# Nanobody variants against a Nif11 domain-containing protein

Target, a Nif11 domain-containing protein from Enhygromyxa salina: MGRLDATILADALEYLDHNESGLALEVLAEKLCDEGVTVASAECDRFEEIAVGMGLPKERFQFLRKQVAEGGSG

Starting nanobody, numbered sequentially like the target: QVQLQESGGGLVQAGGSLRLSCAASGSNLDNYLFGWYRQAPGKEREFVAGILFGSLTFYADSVKGRFTISRDNDTVYLQMNSLKPEDTAVYYCAAYHLGPIRPGEKPSYWGQGTQVTVSS

Folding the sequences together gives this model.
């Protein structure tokens, strides 16, 4: 049950260590959704900002905004 | 360029607590994912906990519910509760760059490690 978590995190950190931040961040964002973690809108902005800086479409991280708490939309 | 300095390791009895600190220095520290790794004698280094954007936290299953990673300014902490003998290891602080790396930058930086020993 939790054994996949450690492997997924290790893969993400391996990507960062090889300058593959886009792949790493996708893995981490998917992990946050799989675990049902509440994410702030500003955090979603940071994922998208990094993606744009890497030359990636920010739409790759739009799915994460479903994890934003209702009260944070103020 | 990032430099990391761990502190707070030591000897503690099983069931006890320790708080590790990682003082980070360098520019653009907000552009890094910070984390803790550990390596026990005869074993491979393993991920313990990570903190992204100073707020999003990730944990290895073996430490969930017992360890808490946090960041306050340029210091990253690992609060370790309910310690077990199998938590005995050298704990390393690491910083991983987010986004494109400029010439002269490394994809990651590591501290020298701090020993944690949990006795029965």
């Amino acid at each position: 049950m939790g054994r996949l978590d450690a492997t997924i995190l290790a893969d993400a950190l391996e990507y960062l260590d090889h300058n593959e931040s886009g792949l790493a961040l996708e893995v981490l964002a998917e992990k946050l959704c799989d675990e049902g973690v509440t994410v702030a809108s500003a955090e979603c902005d940071r994922f998208e900002e990094i993606a744009v800086g890497m030359g990636l479409p920010k739409e790759r991280f739009q799915f994460l905004r479903k994890q934003v708490a209702e009260g944070g939309s103020g | 360029q990032v430099q990391l300095q761990e502190s707070g390791g030591g000897l503690v009895q099983a069931g006890g607590s320790l708080r590790l600190s990682c003082a980070a220095s360098g520019s653009n520290l907000d552009n890094y994912l910070f984390g803790w790794y550990r390596q026990a004698p005869g074993k491979e280094r393993e991920f313990v906990a990570g903190i992204l954007f100073g707020s999003l936290t990730f944990y290895a299953d073996s430490v969930k519910g017992r360890f808490t990673i946090s960041r306050d300014n340029d210091t990253v902490y690992l609060q370790m509760n309910s310690l077990k003998p199998e938590d005995t290891a050298v704990y390393y602080c690491a910083a991983y760059h987010l986004g494109p790396i400029r010439p002269g930058e490394k994809p990651s930086y590591w501290g020298q490690g701090t020993q944690v020993t949990v006795s029965s």

All structures and outcomes described here were computed, and none was measured.

## Step 1: Leu33→Phe/Leu56→Val/Pro100→Ser

The starting nanobody served as the reference, the best design so far. Its Leu33 (CDR1) rested on target Leu13, its Leu56 (CDR2) on target Leu32, Glu43 and Phe47, and its Pro100 (CDR3) on target Gly53 and Met54.

The combination was predicted to be highly unfavorable for binding and was discarded. No reliable complex emerged, and the loss could not be assigned to any one replacement.

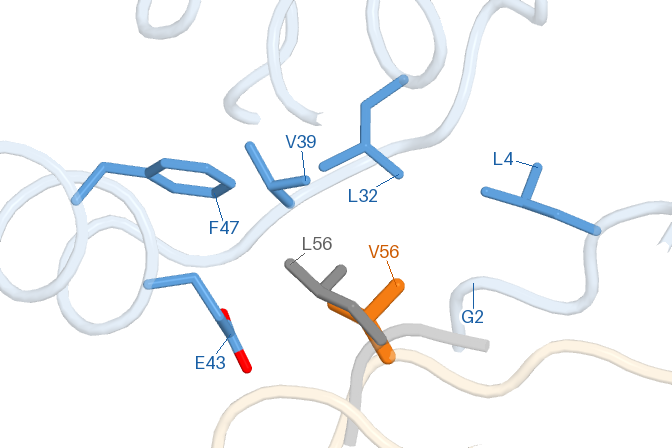
Leu56→Val near target Leu32, Glu43 and Phe47, with the old side chain gray, the new one orange and target residues blue. Dashes in these pictures mark polar contacts in a single prediction; a bond that most other predictions lack is treated as absent in the text.

## Step 2: Leu52→Phe

Binder Leu52, in CDR2, lay against Phe47 on a target helix.

Relative to the reference, Leu52→Phe was predicted to bind far worse and was dropped. Its placement on the target was uncertain. Both side chains are hydrophobic, so the larger, stiffer ring may simply have lacked room.

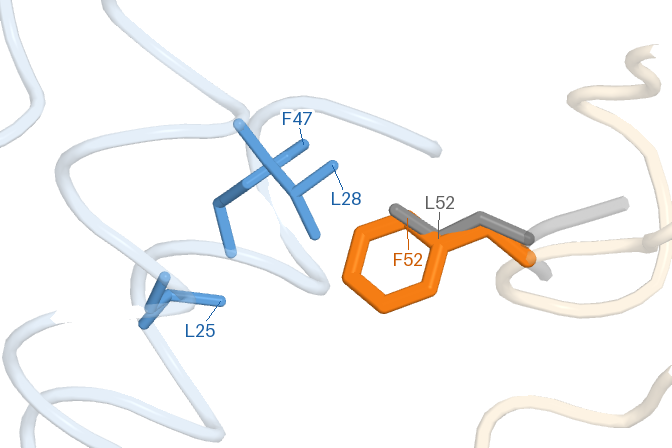
Leu52→Phe with target Leu25, Leu28 and Phe47.

## Step 3: Asp30→Asn/Leu56→Arg/Pro107→Gln

The backbone of binder Asp30 (CDR1) hydrogen-bonded to target Arg46. Binder Leu56 met target Leu32, Glu43 and Phe47, while binder Pro107 (CDR3) leaned on target Asp17.

Modelled binding moved sharply downward, and the reference stood. No dependable binding geometry was found. Arginine may have suited the partly hydrophobic surroundings of position 56 poorly, although it was not tested alone.

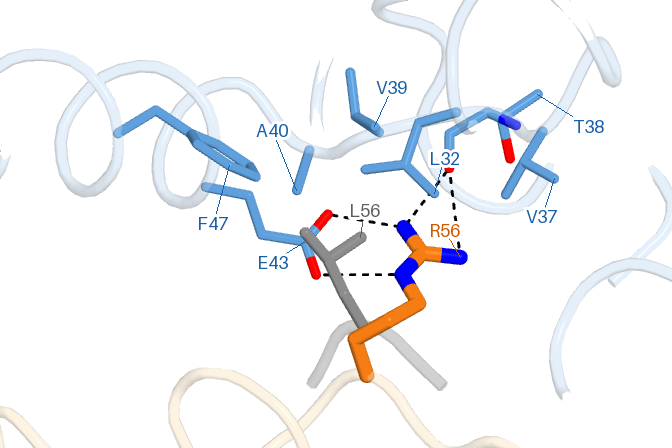
Leu56→Arg with target Leu32, Val39, Glu43 and Phe47.

## Step 4: Pro100→Ala

The ring of binder Pro100 sat against target Gly53 and Met54.

The Pro100→Ala variant showed essentially unchanged predicted binding and was not adopted. Alanine only grazed the same residues, suggesting that close packing by the proline ring contributed little.

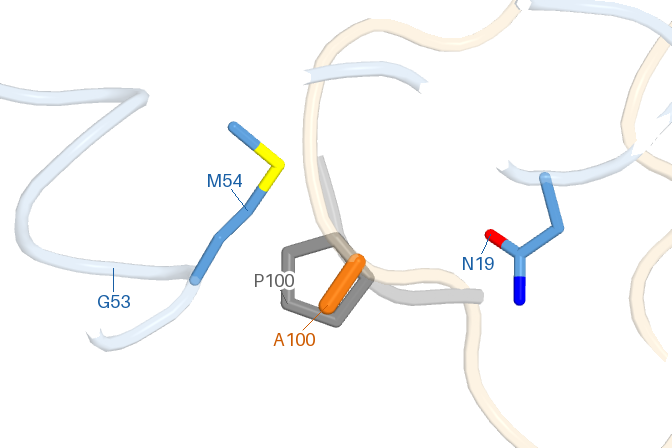
Pro100→Ala with target Asn19, Gly53 and Met54.

## Step 5: Leu33→Glu

Binder Leu33 made a hydrophobic contact with helical Leu13 of the target.

Leu33→Glu was computed to be strongly unfavorable for binding and was rejected. The nanobody could no longer be placed with confidence. A carboxylate pressed against leucine would give up water without gaining a polar partner, a plausible cause of the loss.

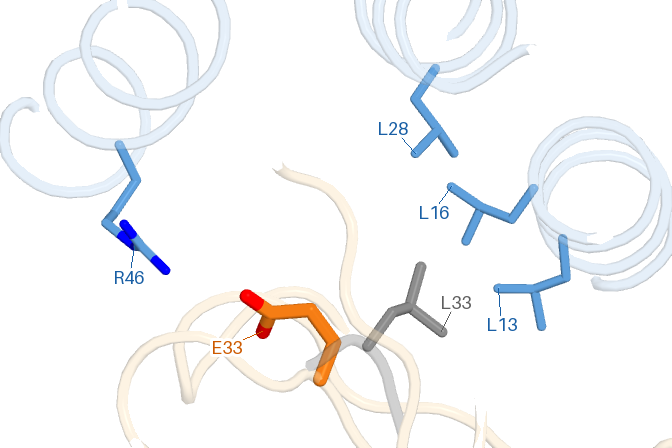
Leu33→Glu with target Leu13, Leu16, Leu28 and Arg46.

## Step 6: His97→Ala

Binder His97, in CDR3, made only glancing contact with target Leu16 and Ser21.

His97→Ala was predicted to bind about as well as the reference, which was retained. Alanine kept the same faint contacts, so the imidazole appeared dispensable. Elsewhere, binder Asp61 no longer lay close to the like charge of target Asp5, with no evident benefit.

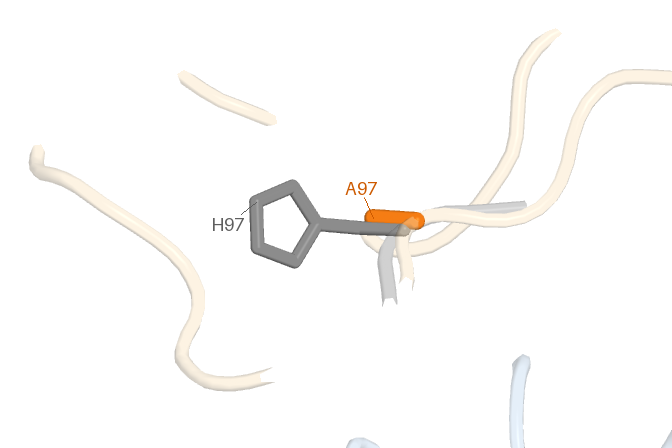
His97→Ala, with no target residue close enough to be drawn.

## Step 7: Pro107→Ala

Binder Pro107, late in CDR3, lay against target Asp17.

Predicted binding moved steeply upward, and this variant became the reference. Ala107 merely brushed target Asn19, but the interface changed elsewhere. Binder Leu33 reached target Leu9, framework Phe47 of the binder reached target Ala6, and binder Thr57 hydrogen-bonded to the backbone of target Gly2. Binder Tyr37, Leu52 and Phe58 lost contact with target Leu13, Phe47 and Lys31, respectively. The gain probably came from this reseating toward the target's N-terminus, since alanine itself touched so little.

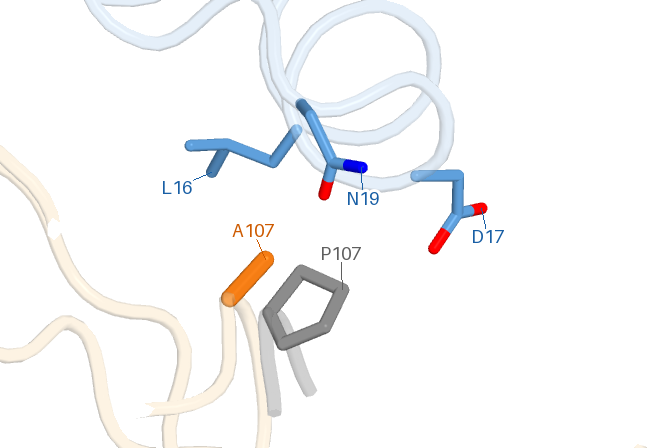
Pro107→Ala with target Leu16, Asp17 and Asn19.

## Step 8: Phe53→Asp

Binder Phe53, in CDR2, nestled among Glu43, Arg46, Phe47 and Ile50 along one face of a target helix.

The Phe53→Asp variant showed much poorer predicted binding and was set aside. It yielded no trustworthy complex. Aspartate presumably could not reproduce the ring's broad nonpolar packing, and repulsion from target Glu43 may have offset any attraction to target Arg46.

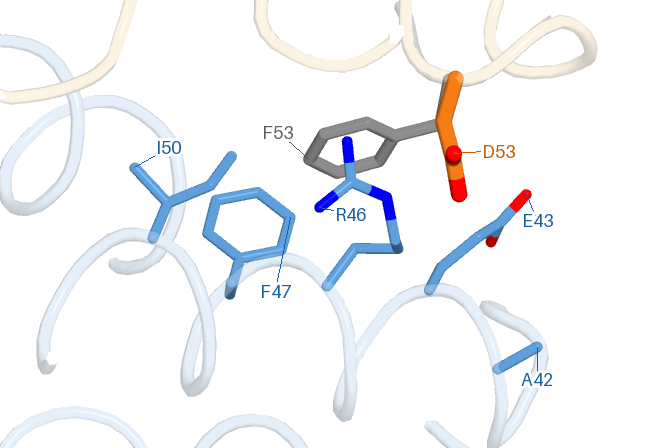
Phe53→Asp laid onto the reference pose, with target Glu43, Arg46, Phe47 and Ile50.

## Step 9: Phe53→Asn/Tyr59→Asp/Gly99→Ser

Binder Phe53 occupied the same helical face. Binder Tyr59 (CDR2) lay on target Arg3 and formed main-chain hydrogen bonds with target Leu4 and Ala6. Binder Gly99 (CDR3) skimmed target Ser21, Ile50 and Met54.

Together, the replacements were predicted to be very unfavorable for binding, and none was kept. The arrangement of the complex was unresolved. Losing the ring at position 53 might have sufficed, as in step 8, but the other replacements could also have contributed.

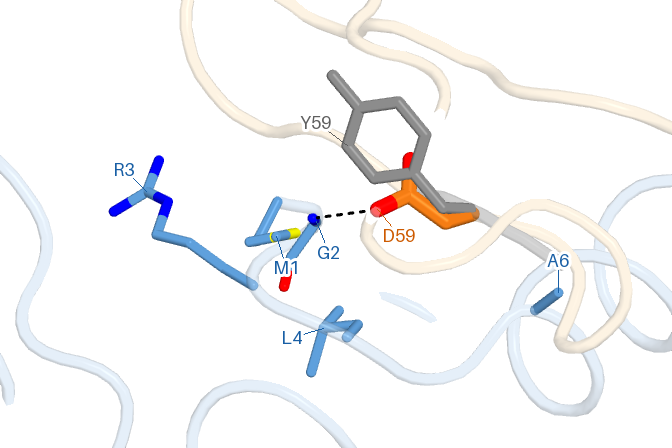
Tyr59→Asp with target Arg3, Leu4 and Ala6.

## Step 10: Phe53→Met/Leu98→Asn/Gly99→Ala

Binder Leu98, in CDR3, bridged target Leu16 and Ile50. Beside it, Gly99 lightly touched target Ser21, Ile50 and Met54, while binder Phe53 covered target Glu43, Arg46, Phe47 and Ile50.

Relative to the reference, the variant was expected to bind far worse and was discarded. No convincing pose remained. Both hydrophobic partners of target Ile50 had changed, one becoming polar, which may have weakened that patch.

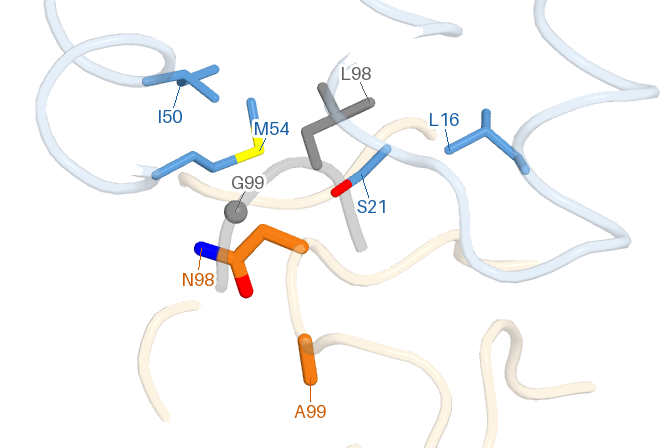
Leu98→Asn/Gly99→Ala laid onto the reference pose, with target Leu16, Ser21, Ile50 and Met54.

## Step 11: Pro100→Met

Binder Pro100 still rested on target Gly53 and Met54.

Computed binding moved far downward, leaving the reference in place. Methionine packed against target Met54 alone. Binder Leu33 shifted from target Leu9 to Leu13, binder Tyr37 and Leu52 regained their starting contacts, and binder Thr57 lost its hydrogen bonds to target Gly2 and Leu4. Since alanine had been tolerated in the starting design, methionine's length may have pushed the nanobody back toward its earlier seating.

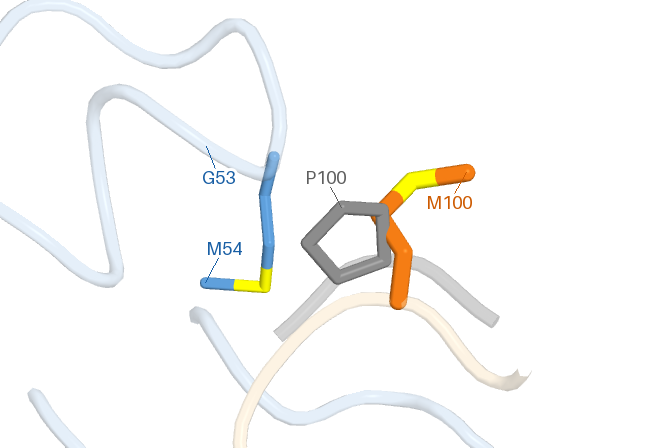
Pro100→Met with target Gly53 and Met54.

## Step 12: His97→Phe/Ile101→Val/Ala107→Pro

All three positions lay in the binder's CDR3. His97 grazed target Leu16 and Ser21, Ile101 had no persistent partner, and Ala107 brushed target Asn19.

The variant showed better predicted binding and became the reference. Val101 packed against target Asn19 and hydrogen-bonded to it through the backbone. Phe97 only skimmed target Leu16, and Pro107 skimmed target Leu16 and Asp17. Binder Leu33 added target Leu13, while binder Tyr96 lost a hydrogen bond to target Asp17 and binder Pro100 left target Gly53.

The Asn19 contact may have helped, but no replacement was isolated. Proline's return suggested that the gain in step 7 reflected the seating of the nanobody more than a need for alanine.

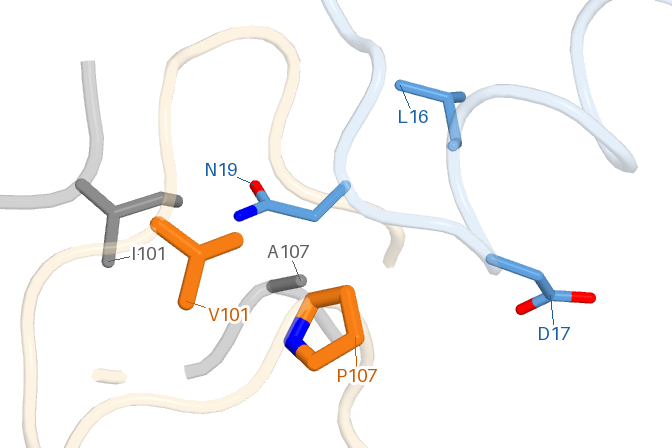
Ile101→Val/Ala107→Pro with target Leu16, Asp17 and Asn19.

## Step 13: Leu56→Gly/Phe58→Ala/Pro107→Tyr

In the binder's CDR2, Leu56 now touched target Glu43, and Phe58 covered target Leu4, Ile8 and Leu9. Binder Pro107 lay loosely beside target Leu16 and Asp17.

The set was predicted to be severely unfavorable for binding and was rejected. It produced no credible complex. Truncating the CDR2 side chains probably removed valuable packing, although the tyrosine's effect could not be separated.

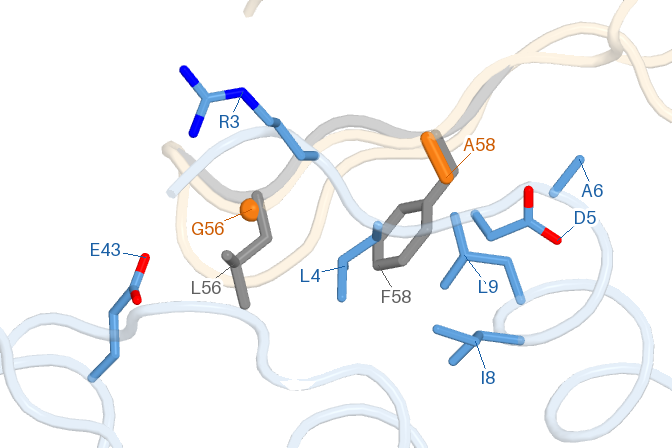
Leu56→Gly/Phe58→Ala with target Leu4, Ile8, Leu9 and Glu43.

## Step 14: Phe53→Tyr/Tyr96→Phe/Phe97→Arg

Binder Phe53 remained among target Glu43, Arg46, Phe47 and Ile50. In CDR3, Tyr96 rested on target Leu13 and Leu16, and Phe97 grazed the latter.

The variant was predicted to bind much worse than the reference and was dropped. Its position on the target was indeterminate. An added hydroxyl at 53, a missing one at 96 or the charge at 97 could each have been responsible.

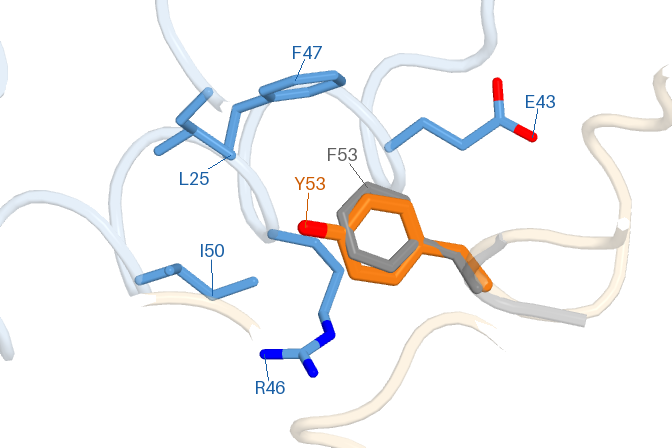
Phe53→Tyr laid onto the reference pose, with target Glu43, Arg46, Phe47 and Ile50.

## Step 15: Phe97→His/Gly104→Asp/Lys106→Arg

Binder Phe97 had only its slight contact with target Leu16. Gly104 and Lys106, also in CDR3, had no lasting target partners.

Modelled binding moved markedly downward, and the reference was unchanged. His97 gained a backbone hydrogen bond to target Ser21, while Asp104 and Arg106 stayed unengaged. The pose shifted: binder Leu33 traded target Leu9 for Leu16, binder Tyr37 and Leu52 regained their starting contacts, and binder Asn31 and Phe47 lost target Arg46 and Ala6, respectively. The replacements may have acted indirectly, through loop shape.

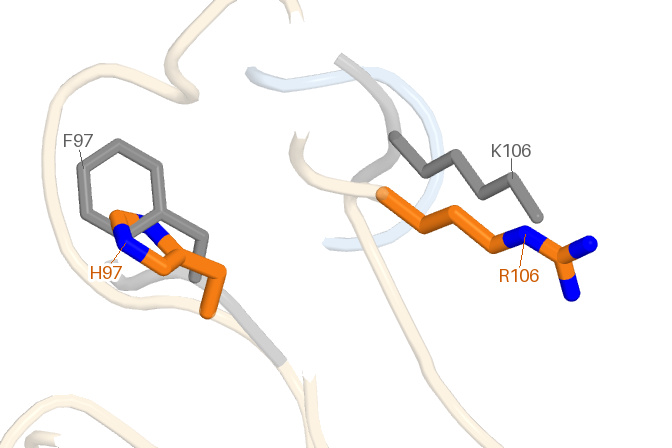
Phe97→His/Lys106→Arg, with no target residue close enough to be drawn.

## Step 16: Leu56→His/Thr57→Leu/Tyr59→His

Binder Leu56 touched target Glu43. Further along CDR2, Thr57 paired backbone to backbone with target Leu4, as Tyr59 did with target Leu4 and Ala6.

The variant showed far poorer predicted binding and was not kept. No well-defined complex formed in the prediction. Although these hydrogen bonds used the main chain, the original side chains may have held it in position.

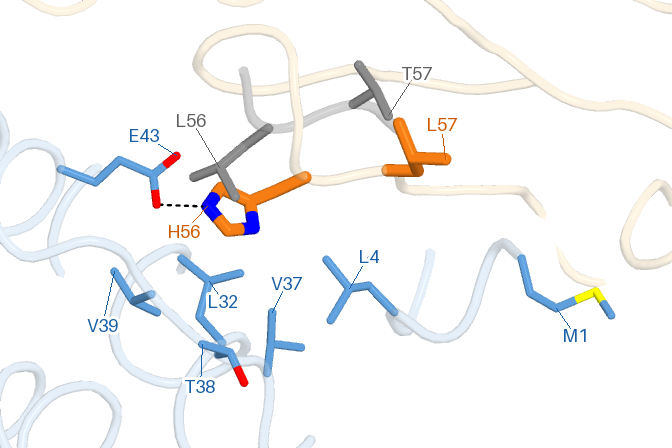
Leu56→His/Thr57→Leu with target Leu4, Leu32, Val39 and Glu43.

## Step 17: Thr57→Trp/Gly99→Tyr/Val101→Asn

Binder Thr57 paired with the backbone of target Leu4. Binder Gly99 and Val101 made backbone hydrogen bonds to target Ser21 and Asn19, respectively, with Val101 also packing there.

The combination was computed to be highly unfavorable for binding and was discarded. Tyr99 and Asn101 preserved those contacts, and Tyr99 added packing on target Ile50 and Gly53. Binder Leu98 and Ser108 gained hydrogen bonds to target Ser21 and Asp17. Trp57, however, lost the backbone pairing and only brushed the target's N-terminus, while binder Leu33, Phe47 and Phe58 lost target Leu9, Ala6 and Ile8, respectively. The CDR3 gains apparently could not offset these losses.

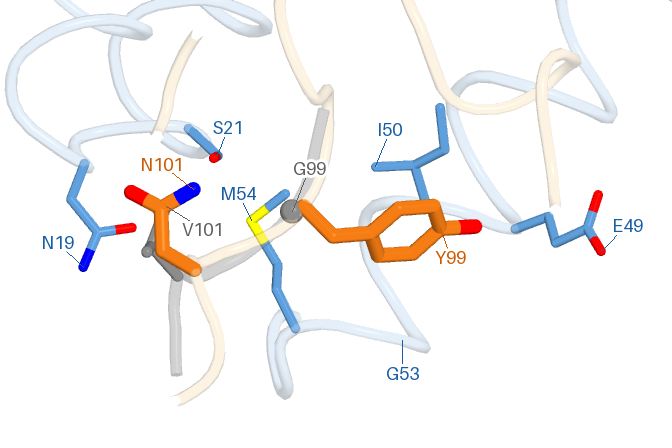
Gly99→Tyr/Val101→Asn with target Asn19, Ser21, Ile50 and Gly53.

## Step 18: Asp30→Ser/Tyr59→Ser/Gly99→Ile

Through their backbones, binder Asp30 hydrogen-bonded to target Arg46, Tyr59 to target Leu4 and Ala6, and Gly99 to target Ser21.

Relative to the reference, the variant was predicted to bind far worse and was rejected. Ser30 kept its bond, but Ser59 only grazed target Leu4, and Ile99 only grazed target Ser21 and Ile50. Binder Leu98 took over the bond to Ser21. Binder Thr57 lost its backbone pairing, and binder Leu33 and Phe58 left target Leu9 and Ile8. Release of the target's N-terminal segment again seemed the likeliest cause.

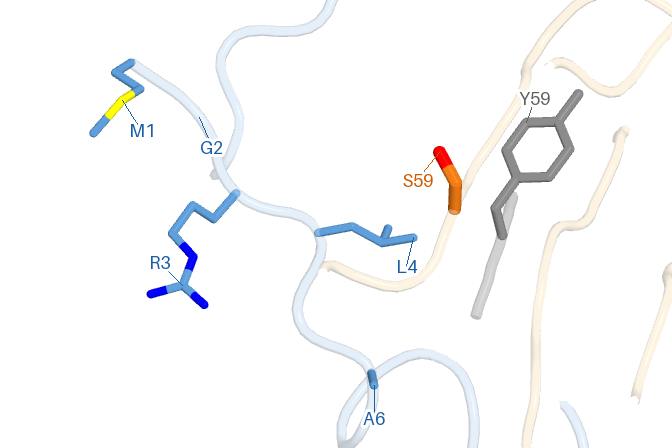
Tyr59→Ser with target Arg3, Leu4 and Ala6.

## The final design and the target's preferences

The best design came from step 12: QVQLQESGGGLVQAGGSLRLSCAASGSNLDNYLFGWYRQAPGKEREFVAGILFGSLTFYADSVKGRFTISRDNDTVYLQMNSLKPEDTAVYYCAAYFLGPVRPGEKPSYWGQGTQVTVSS

It differed from the start only by His97→Phe/Ile101→Val, yet was predicted to bind far better, with a confidently modelled interface.

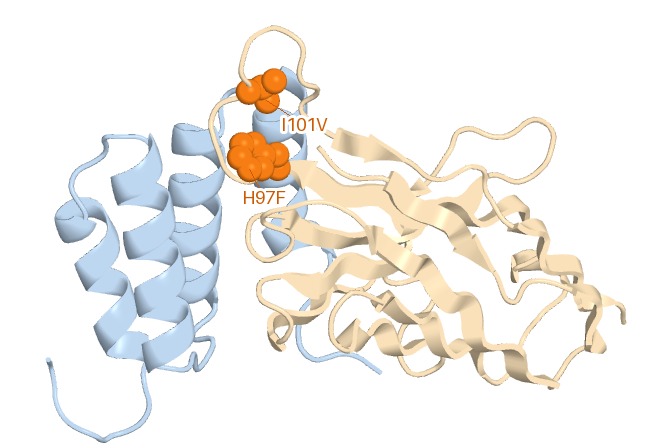
The final complex, with the target pale blue, the binder pale orange and side chains differing from the start as orange spheres.

The predictions favored a binder that held the target's N-terminal segment. Binder Thr57 and Tyr59 supplied backbone pairing with target Leu4 and, for Tyr59, Ala6. Hydrophobic binder residues Leu33, Phe47 and Phe58 together covered target Leu4, Ala6, Ile8, Leu9 and Leu13. Every much poorer variant with a defined pose had lost part of this grip, including the contact between binder Leu33 and target Leu9.

Phenylalanine was favored at binder position 53, against target Glu43, Arg46, Phe47 and Ile50, although only aspartate was tested there alone. Binder Tyr96 and Leu98 provided nonpolar cover for target Leu13, Leu16 and Ile50. Around this core, binder Asp30 and Asn31 hydrogen-bonded to target Arg46, Ser55 to target Glu43, Gly99 to target Ser21 and Val101 to target Asn19.

The predictions argued against acidic side chains at binder positions 33 and 53, phenylalanine at 52 and methionine at 100, where compact residues fared better. They also discouraged adding CDR3 contacts at the expense of the hold on the target's N-terminal segment.